# Nanobody substitutions against an archaeal YkgJ family protein

The target is a YkgJ family cysteine cluster protein from Archaea.

Target sequence: MEDLHYQCLKCGVCCFEIPGNYSKRIPLYPEEVDRLIDIAKKRNIEFKVIEDLVFPDILNENIIVLTYKIKFEKEIQSCPFYNDKRGCTIQKIKPIACKAYPLSLKQEDAYNFRIDIDPLCKFVNNDENYKRLRKIDWKEIKKVFEKEYENAEDHLRKNKKLMLKIRKLEAEKKINISRKISLKEFDICLREWDRVEITVE

Starting nanobody (VHH), with residues numbered sequentially along each chain: EVQLVESGGGLVQPGGSLTLSCAASGSIFRSNIRAWYRQAPGKKRELVAGISRLGDTKYADSVKGRFTISRDNAKNSVYLQMNSLRAEDTAVYYCAVVSRKPTKPNHWGQGTLVTVSS

This is the structural model for those sequences.
Amino acid sequence: MEDLHYQCLKCGVCCFEIPGNYSKRIPLYPEEVDRLIDIAKKRNIEFKVIEDLVFPDILNENIIVLTYKIKFEKEIQSCPFYNDKRGCTIQKIKPIACKAYPLSLKQEDAYNFRIDIDPLCKFVNNDENYKRLRKIDWKEIKKVFEKEYENAEDHLRKNKKLMLKIRKLEAEKKINISRKISLKEFDICLREWDRVEITVE
Amino acid sequence: EVQLVESGGGLVQPGGSLTLSCAASGSIFRSNIRAWYRQAPGKKRELVAGISRLGDTKYADSVKGRFTISRDNAKNSVYLQMNSLRAEDTAVYYCAVVSRKPTKPNHWGQGTLVTVSS
């Protein structure tokens, strides 16, 4: 068998989410949202996001926003920067999650993430490739997704820096992330509290 | 602590243009709604324009089509482009940070005077 190496099929699967069904989440950091909003304005394209990774800070009555995600409102809708003929039209300035795809971050708990493989990617979901990838350990996965793995590690490092910053602020008593709020109380906080962004360089 | 500093006010003829700027300190409120209010002598302070973190805008009816609000989140700054100025636009203009709910200003700048006169 030939060595398996990832090649993007330009199918756009990573750029499609179907609201109301299984949806694939592409996290966007605040600075990435700013860039994409600017590009969308220049191109006269509608680009909308909603908050994704957030924490309730009960000390300041703020929702801390770490990431956003693209808002998909239609049953079948692609990322606004995807074009059927050209593929992704922002290749040079792709968000880090898009650069790492099909490797993505899976949240293990409030503060911890691991690198995982998105089973919806057509390259991964190909029957022959899926059988091989399922049997390969992570050392071999790095060889299949060499460039994407480097980007996924950068993505993971960025999240670790964000979590460290959150933990430092908690230790310094500048914020208080509640772990005892019920889902109902959290929904109220989401409606009522102001937002603050926390970022890392 | 939040500090807001307006600039760009001045004297301009009817039909003229001005750009107001508002720089804000503190990155933590960067996701708040930003707004411009104005207050003419003897009148209540009124909303002129607002802009959300994500760029959604709202304008007073009296300024629609003439004024444009924008923001640069990297610079923590908000701008008000004022075109086709009229005498009725004469006021002290204040930038503000607006709370999410209830939607009302909770931080103000010192204000910058705009005078529209022949």
């Amino acid at each position: 068998m030939e060595d398996l190496h990832y090649q993007c099929l330009k199918c756009g699967v990573c750029c499609f989410e179907i609201p109301g069904n299984y949806s694939k989440r592409i996290p966007l950091y605040p600075e990435e949202v700013d860039r994409l909003i600017d590009i969308a304005k220049k191109r006269n394209i509608e680009f909308k996001v909603i908050e994704d990774l957030v924490f309730p800070d009960i000390l300041n009555e703020n929702i801390i926003v770490l990431t956003y995600k693209i808002k998909f409102e239609k049953e079948i809708q692609s990322c606004p920067f995807y074009n059927d003929k050209r593929g992704c039209t922002i290749q040079k300035i792709k968000p880090i999650a898009c650069k790492a795809y099909p490797l993505s971050l899976k949240q293990e708990d409030a503060y911890n993430f691991r690198i995982d493989i998105d089973p919806l990617c057509k390259f991964v979901n190909n029957d022959e490739n899926y059988k091989r990838l399922r049997k390969i350990d992570w050392k071999e996965i790095k060889k299949v997704f060499e460039k994407e793995y480097e980007n996924a590690e950068d993505h993971l490092r960025k999240n670790k820096k964000l979590m460290l910053k959150i933990r430092k602020l908690e230790a310094e008593k500048k914020i208080n992330i509640s772990r005892k709020i019920s889902l109902k109380e959290f929904d109220i906080c989401l409606r009522e509290w102001d937002r603050v962004e926390i970022t890392v360089e | 602590e939040v500090q807001l500093v307006e600039s760009g006010g001045g004297l301009v003829q009817p039909g003229g243009s001005l750009t107001l700027s508002c720089a804000a300190s503190g990155s933590i409120f960067r996701s708040n709604i930003r707004a411009w209010y104005r207050q003419a002598p003897g009148k209540k302070r009124e909303l002129v324009a607002g802009i959300s973190r994500l760029g959604d805008t709202k304008y007073a009816d009296s300024v629609k089509g003439r004024f444009t609000i924008s923001r640069d989140n990297a610079k923590n700054s908000v701008y008000l482009q004022m075109n086709s100025l009229r005498a009725e636009d004469t006021a002290v203009y204040y930038c503000a940070v607006v709370s999410r709910k209830p939607t009302k200003p909770n931080h103000w700048g010192q204000g910058t005077l705009v005078t529209v006169s022949s």

All structures and binding outcomes here are computed predictions, and none has been tested by experiment.

## Round 1: L54V

Binder L54, in CDR2, rests against the hydrophobic target residues I37 and V49. Does the L54V variant retain less predicted affinity than the starting design?

Result: Yes, it retains less, and L54 stays. The variant cannot be placed on the target with confidence. Valine is also hydrophobic but is shorter than leucine, so it probably reaches this patch less well.

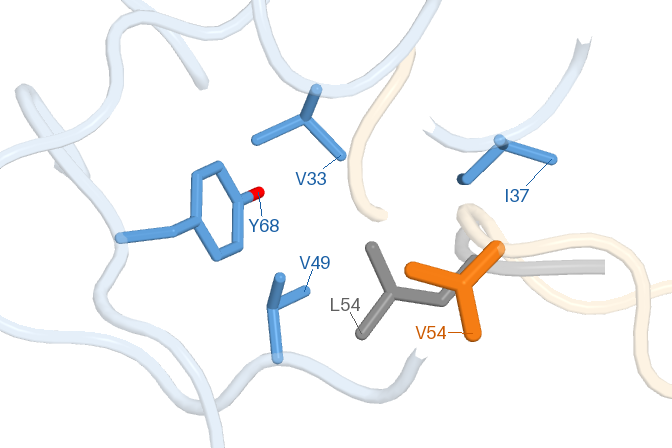
L54V near target V33, I37, V49 and Y68, with the old side chain in gray, the new one in orange and target residues in blue. Only one of the repeated predictions is pictured each time, with dashes for its possible hydrogen bonds; the text follows the consensus of the predictions, so the two can differ.

## Round 2: N32K

Binder N32, in CDR1, only grazes target D194 and R195. Is any binding penalty predicted from N32K?

Result: None, and no bonus either, so the substitution is not kept. K32 hydrogen-bonds to the backbone of target R195. Elsewhere, binder R30 gains a salt bridge with target D34 and binder L54 meets target Y68, while binder I28 leaves target V196. These changes may offset one another.

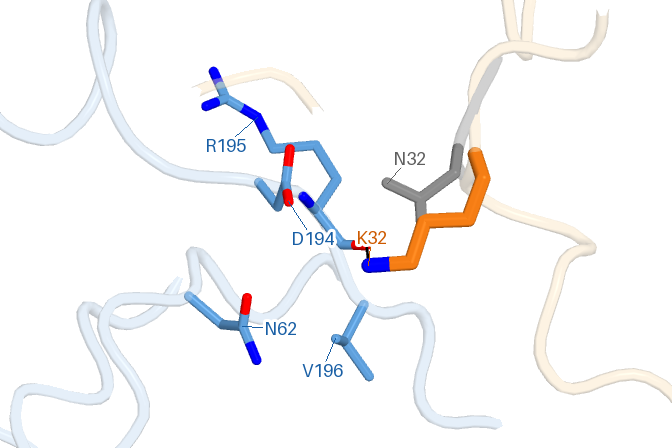
N32K beside target N62, D194, R195 and V196.

## Round 3: R53N

Binder R53, in CDR2, forms salt bridges with target D34 and E197, lies against the latter, and hydrogen-bonds to the backbone of target P30. Is R53N a predicted improvement over the best design so far?

Result: No, it is a large step backward, and R53 stays. No reliable bound arrangement emerges. Short, neutral asparagine cannot form salt bridges, which suggests that this acidic site needs arginine's charge, its reach, or both.

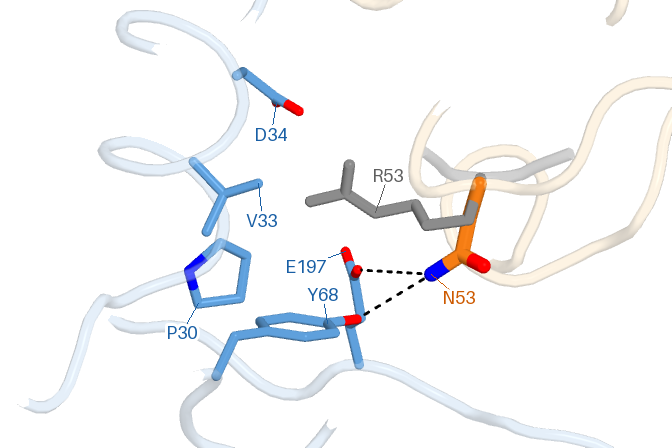
R53N with target P30, D34 and E197.

## Round 4: R100G

Binder R100, in CDR3, lies along target W193, D194 and R195, close to the like charge of that last residue. Its backbone hydrogen-bonds to target D194. How is R100G expected to affect binding?

Result: It severely impairs predicted binding, and R100 stays. The variant has no dependable placement. Glycine removes the side chain and makes the loop more flexible, costs that probably outweigh any relief from charge repulsion.

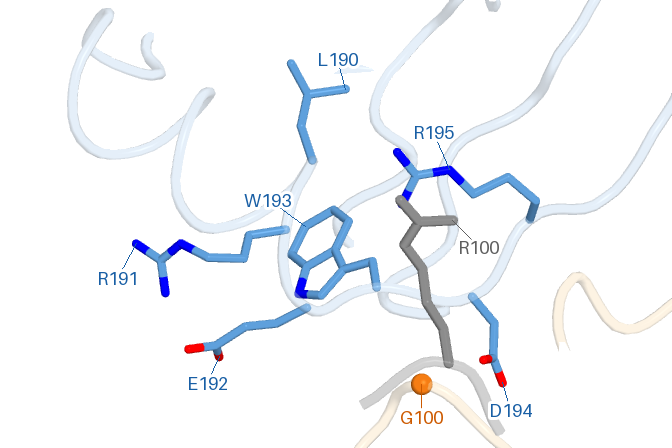
R100G alongside the target stretch from L190 to R195.

## Round 5: S27R

Binder S27, in CDR1, has no consistent contact with the target. What does S27R do to the binder's predicted affinity?

Result: It lowers it, and S27 stays. The modeled complex becomes uncertain, and the contacts do not explain why, since serine had no steady interaction to lose.

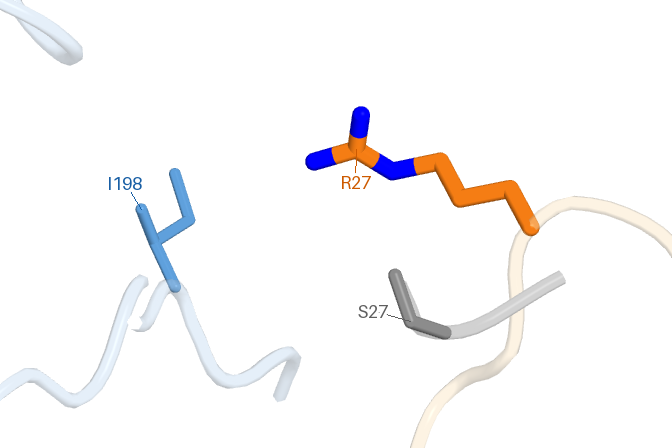
S27R near target I198, with the variant laid onto the earlier design's pose.

## Round 6: I28W

Binder I28, in CDR1, makes a hydrophobic contact with target V196. Where does the I28W variant land relative to the best design so far?

Result: Below it in predicted binding, so I28 stays. The variant finds no convincing position on the target. Tryptophan is largely hydrophobic too, but its broad ring system may be too bulky for this spot.

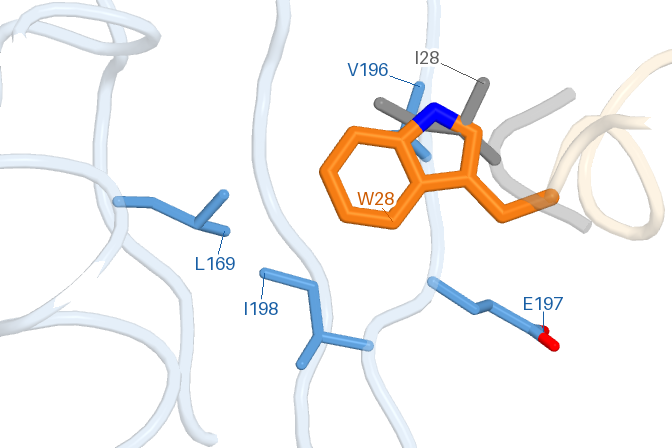
I28W among target L169, V196, E197 and I198.

## Round 7: S99K

Binder S99, in CDR3, just brushes target D194. Does the S99K variant retain less predicted affinity than the best design so far?

Result: No, it retains about the same, and the substitution is set aside. Lysine could in principle pair with an aspartate, yet K99 also only skims target D194, and binder K101 loses contact with target E192. A nearby opposite charge seems to add little when no salt bridge forms.

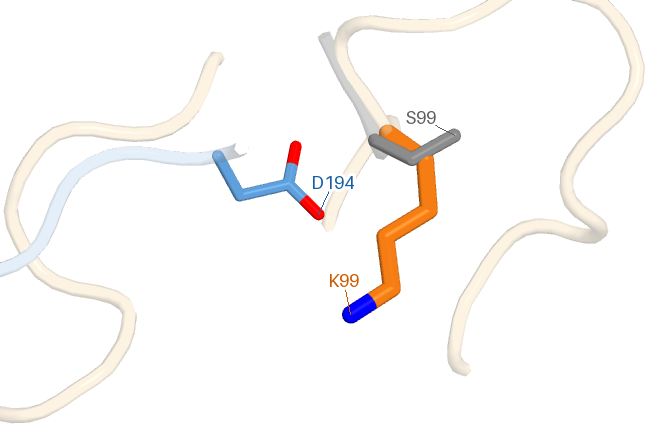
S99K next to target D194.

## Round 8: S31E

Binder S31, in CDR1, sits against target R195 and V196 and hydrogen-bonds to their backbone. Is any binding penalty predicted from S31E?

Result: No meaningful penalty, and no bonus, so the starting design remains the best so far. E31 keeps only a faint touch on those residues, and binder R100 and K101 lose contact with target W193 and E192, respectively. Meanwhile, binder I28 moves from target V196 to L169, and binder F29 settles against target I64 and L169. The new hydrophobic contacts may compensate for the lost hydrogen bonds.

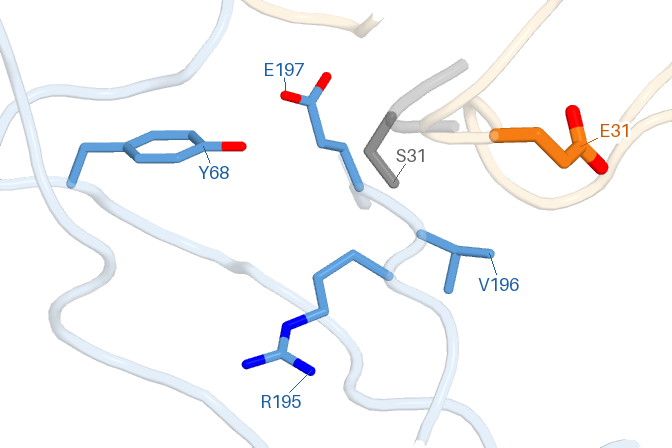
S31E with target Y68, R195, V196 and E197.

## Round 9: L54F

Binder L54 touches target I37 and V49 from CDR2. Is L54F a predicted improvement over the best design so far?

Result: Yes, an improvement, and L54F is carried forward. F54 keeps both contacts and also reaches target V33 and Y68. The binder shifts: its I28 trades target V196 for L169, and its F29 meets target I64 and L169. Binder S31 no longer rests on target R195, nor binder R100 on target W193.

Valine, leucine and phenylalanine rank in order of size here, suggesting that the larger hydrophobic side chain covers this patch better.

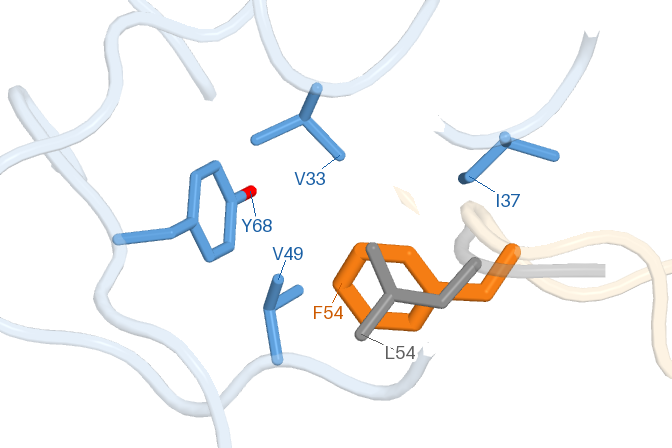
L54F among target V33, I37, V49 and Y68.

## Round 10: N32P

In the L54F design, binder N32 leans on target R195, and their backbones share a hydrogen bond. How is N32P expected to affect binding?

Result: It leaves predicted binding essentially unchanged and is not kept. Proline has no backbone NH to donate, and the hydrogen bond disappears. However, P32 nestles against target R195 and V196, and binder R30 gains a salt bridge with target D34, which plausibly balances the loss.

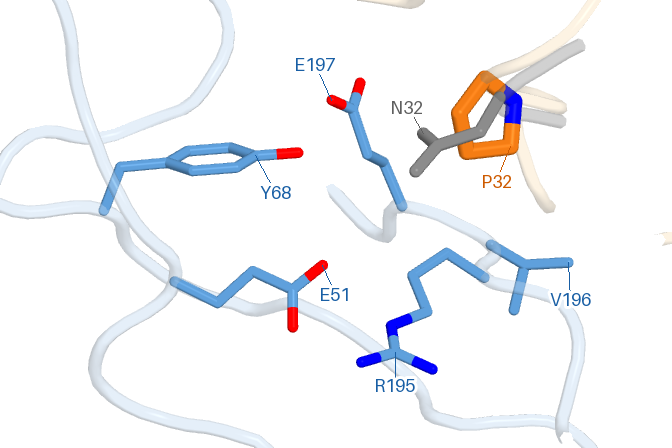
N32P near target E51, Y68, R195 and V196.

## Round 11: R30Y

Binder R30, in CDR1, hydrogen-bonds through its backbone to the backbone of target E197. What does R30Y do to the binder's predicted affinity?

Result: Nothing meaningful; modeled affinity holds steady, and R30 stays. The binder repositions, with Y30 against target D194 and V196. Binder F29 takes over the backbone bond and rests on target E197, giving up target I64 and L169, while binder I28 returns from target L169 to V196. The loop appears to exchange one set of contacts for a comparable one.

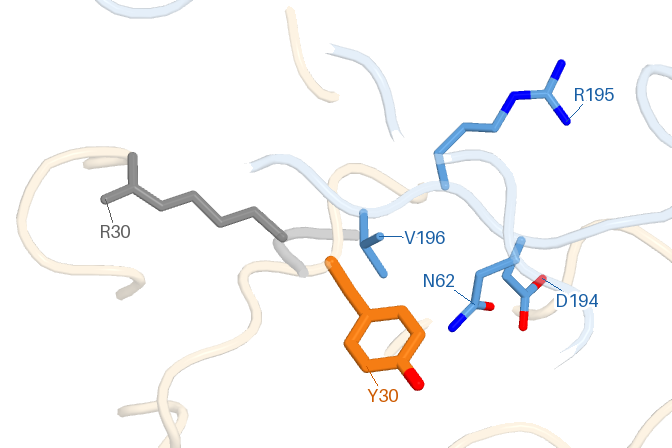
R30Y near target N62, D194, R195 and V196, with the old binder laid onto the new pose.

## Round 12: F54Q

Binder F54, in CDR2, covers target V33, I37, V49 and Y68. Where does the F54Q variant land relative to the best design so far?

Result: Far below it in predicted binding, so F54 stays. No trustworthy complex is modeled. Glutamine is fairly long, but its polar amide probably suits this hydrophobic surface poorly. Together with the valine result, this suggests that both size and nonpolar character matter.

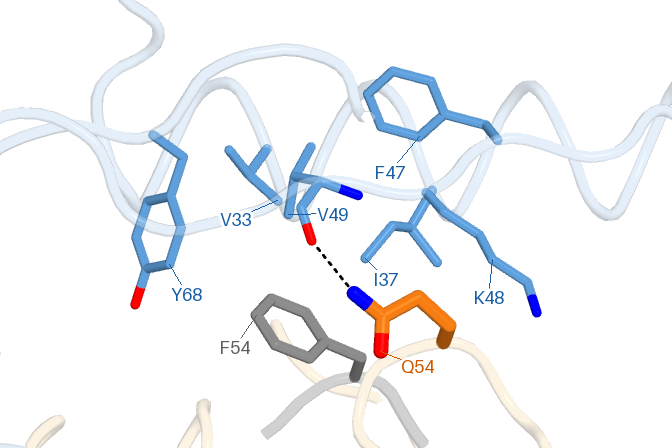
F54Q with target V33, I37, V49 and Y68.

## Round 13: N32Y

Binder N32, in CDR1, still lies against target R195, with a hydrogen bond between their backbones. Does the N32Y variant retain less predicted affinity than the best design so far?

Result: No, it holds more, and N32Y is carried forward with L54F. Y32 preserves those interactions, presses against target V65 and Y68, and hydrogen-bonds to target E51 and Y68. Binder R30 gains a salt bridge with target D34 and binder R53 a hydrogen bond to target Y68, although binder F54 lets go of target V33 and I37.

Tyrosine probably helps because its ring and hydroxyl engage a partly hydrophobic, partly polar site that asparagine, lysine and proline leave unused.

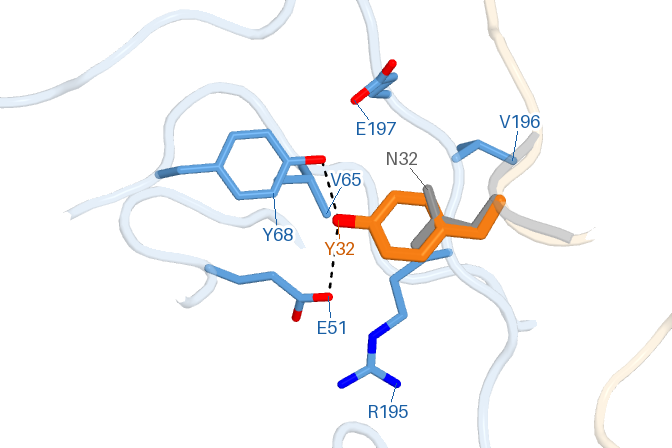
N32Y among target E51, V65, Y68 and R195.

## Round 14: R30W

Binder R30 now forms salt bridges with target D34 and E197. It also rests against the latter, and their backbones share a hydrogen bond. Is any binding penalty predicted from R30W?

Result: Yes, a large penalty, and R30 stays. W30 lies against target N62 and V196 instead. Binder Y32 loses its contact with target V65 and its backbone bond to target R195, and binder R53 loses its bond to target Y68, though binder F54 regains target V33 and I37.

An aromatic residue is tolerated here in round 11, where R30 has no salt bridges to lose. Removing them probably accounts for part of the difference, and tryptophan's greater bulk may contribute.

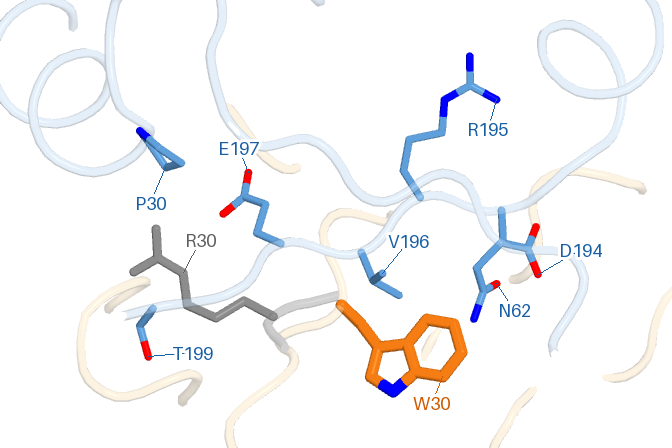
R30W near target N62, D194, V196 and E197.

## Round 15: F29K

Binder F29, in CDR1, sits in a hydrophobic cluster of target I64, L169, I175, V196 and I198. Is F29K a predicted improvement over the best design so far?

Result: No, it is a large step backward, and F29 stays. K29 touches only target V196. Binder R30 loses its backbone bond to target E197, and binder Y32 parts from target E51 and V65, while binder F54 recovers target V33 and I37. Burying a charge among nonpolar residues is costly, so lysine likely fails to anchor the loop and loosens its neighbors' hold.

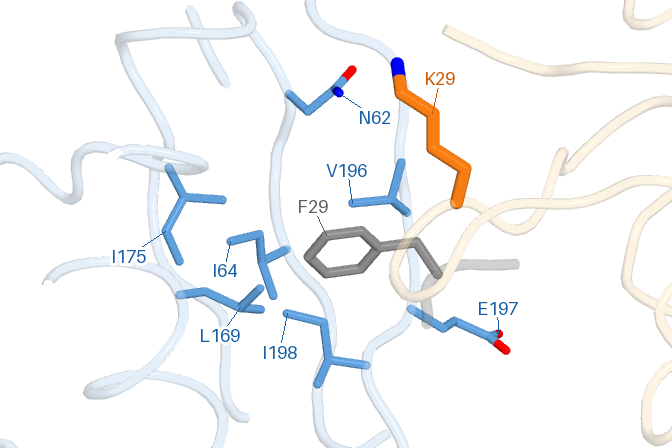
F29K among target I64, L169, I175, V196 and I198.

## The best design and what the target favors

Best design overall: EVQLVESGGGLVQPGGSLTLSCAASGSIFRSYIRAWYRQAPGKKRELVAGISRFGDTKYADSVKGRFTISRDNAKNSVYLQMNSLRAEDTAVYYCAVVSRKPTKPNHWGQGTLVTVSS

This design carries N32Y and L54F and is predicted to bind far better than the start. Confidence in its modeled interface is moderate.

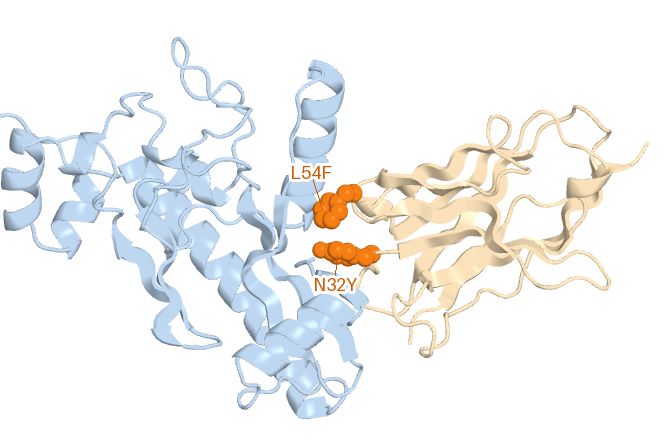
The whole final complex, with the target in pale blue, the binder in pale orange and side chains that differ from the start as orange spheres.

The predictions favor aromatic side chains at binder positions 29, 32 and 54. F29 fills the hydrophobic cluster around target I64, L169 and I198, with binder I28 alongside. Y32 combines ring contacts with hydrogen bonds to target E51 and Y68, and F54 rests on target V49 and Y68.

They also favor arginine at binder positions 30 and 53, facing the acidic target D34 and E197, and at position 100, against target D194. In the final model, binder S99 and K104 also engage target D194, and the binder's framework residue N73 hydrogen-bonds to target D34.

On the binder, the predictions argue against lysine at 29, a small or polar residue at 54, shortening R53 or R100, tryptophan at 28 or 30, and arginine at 27. They also favor judging each substitution across the whole interface, because a contact gained in one place often comes with a loss in another.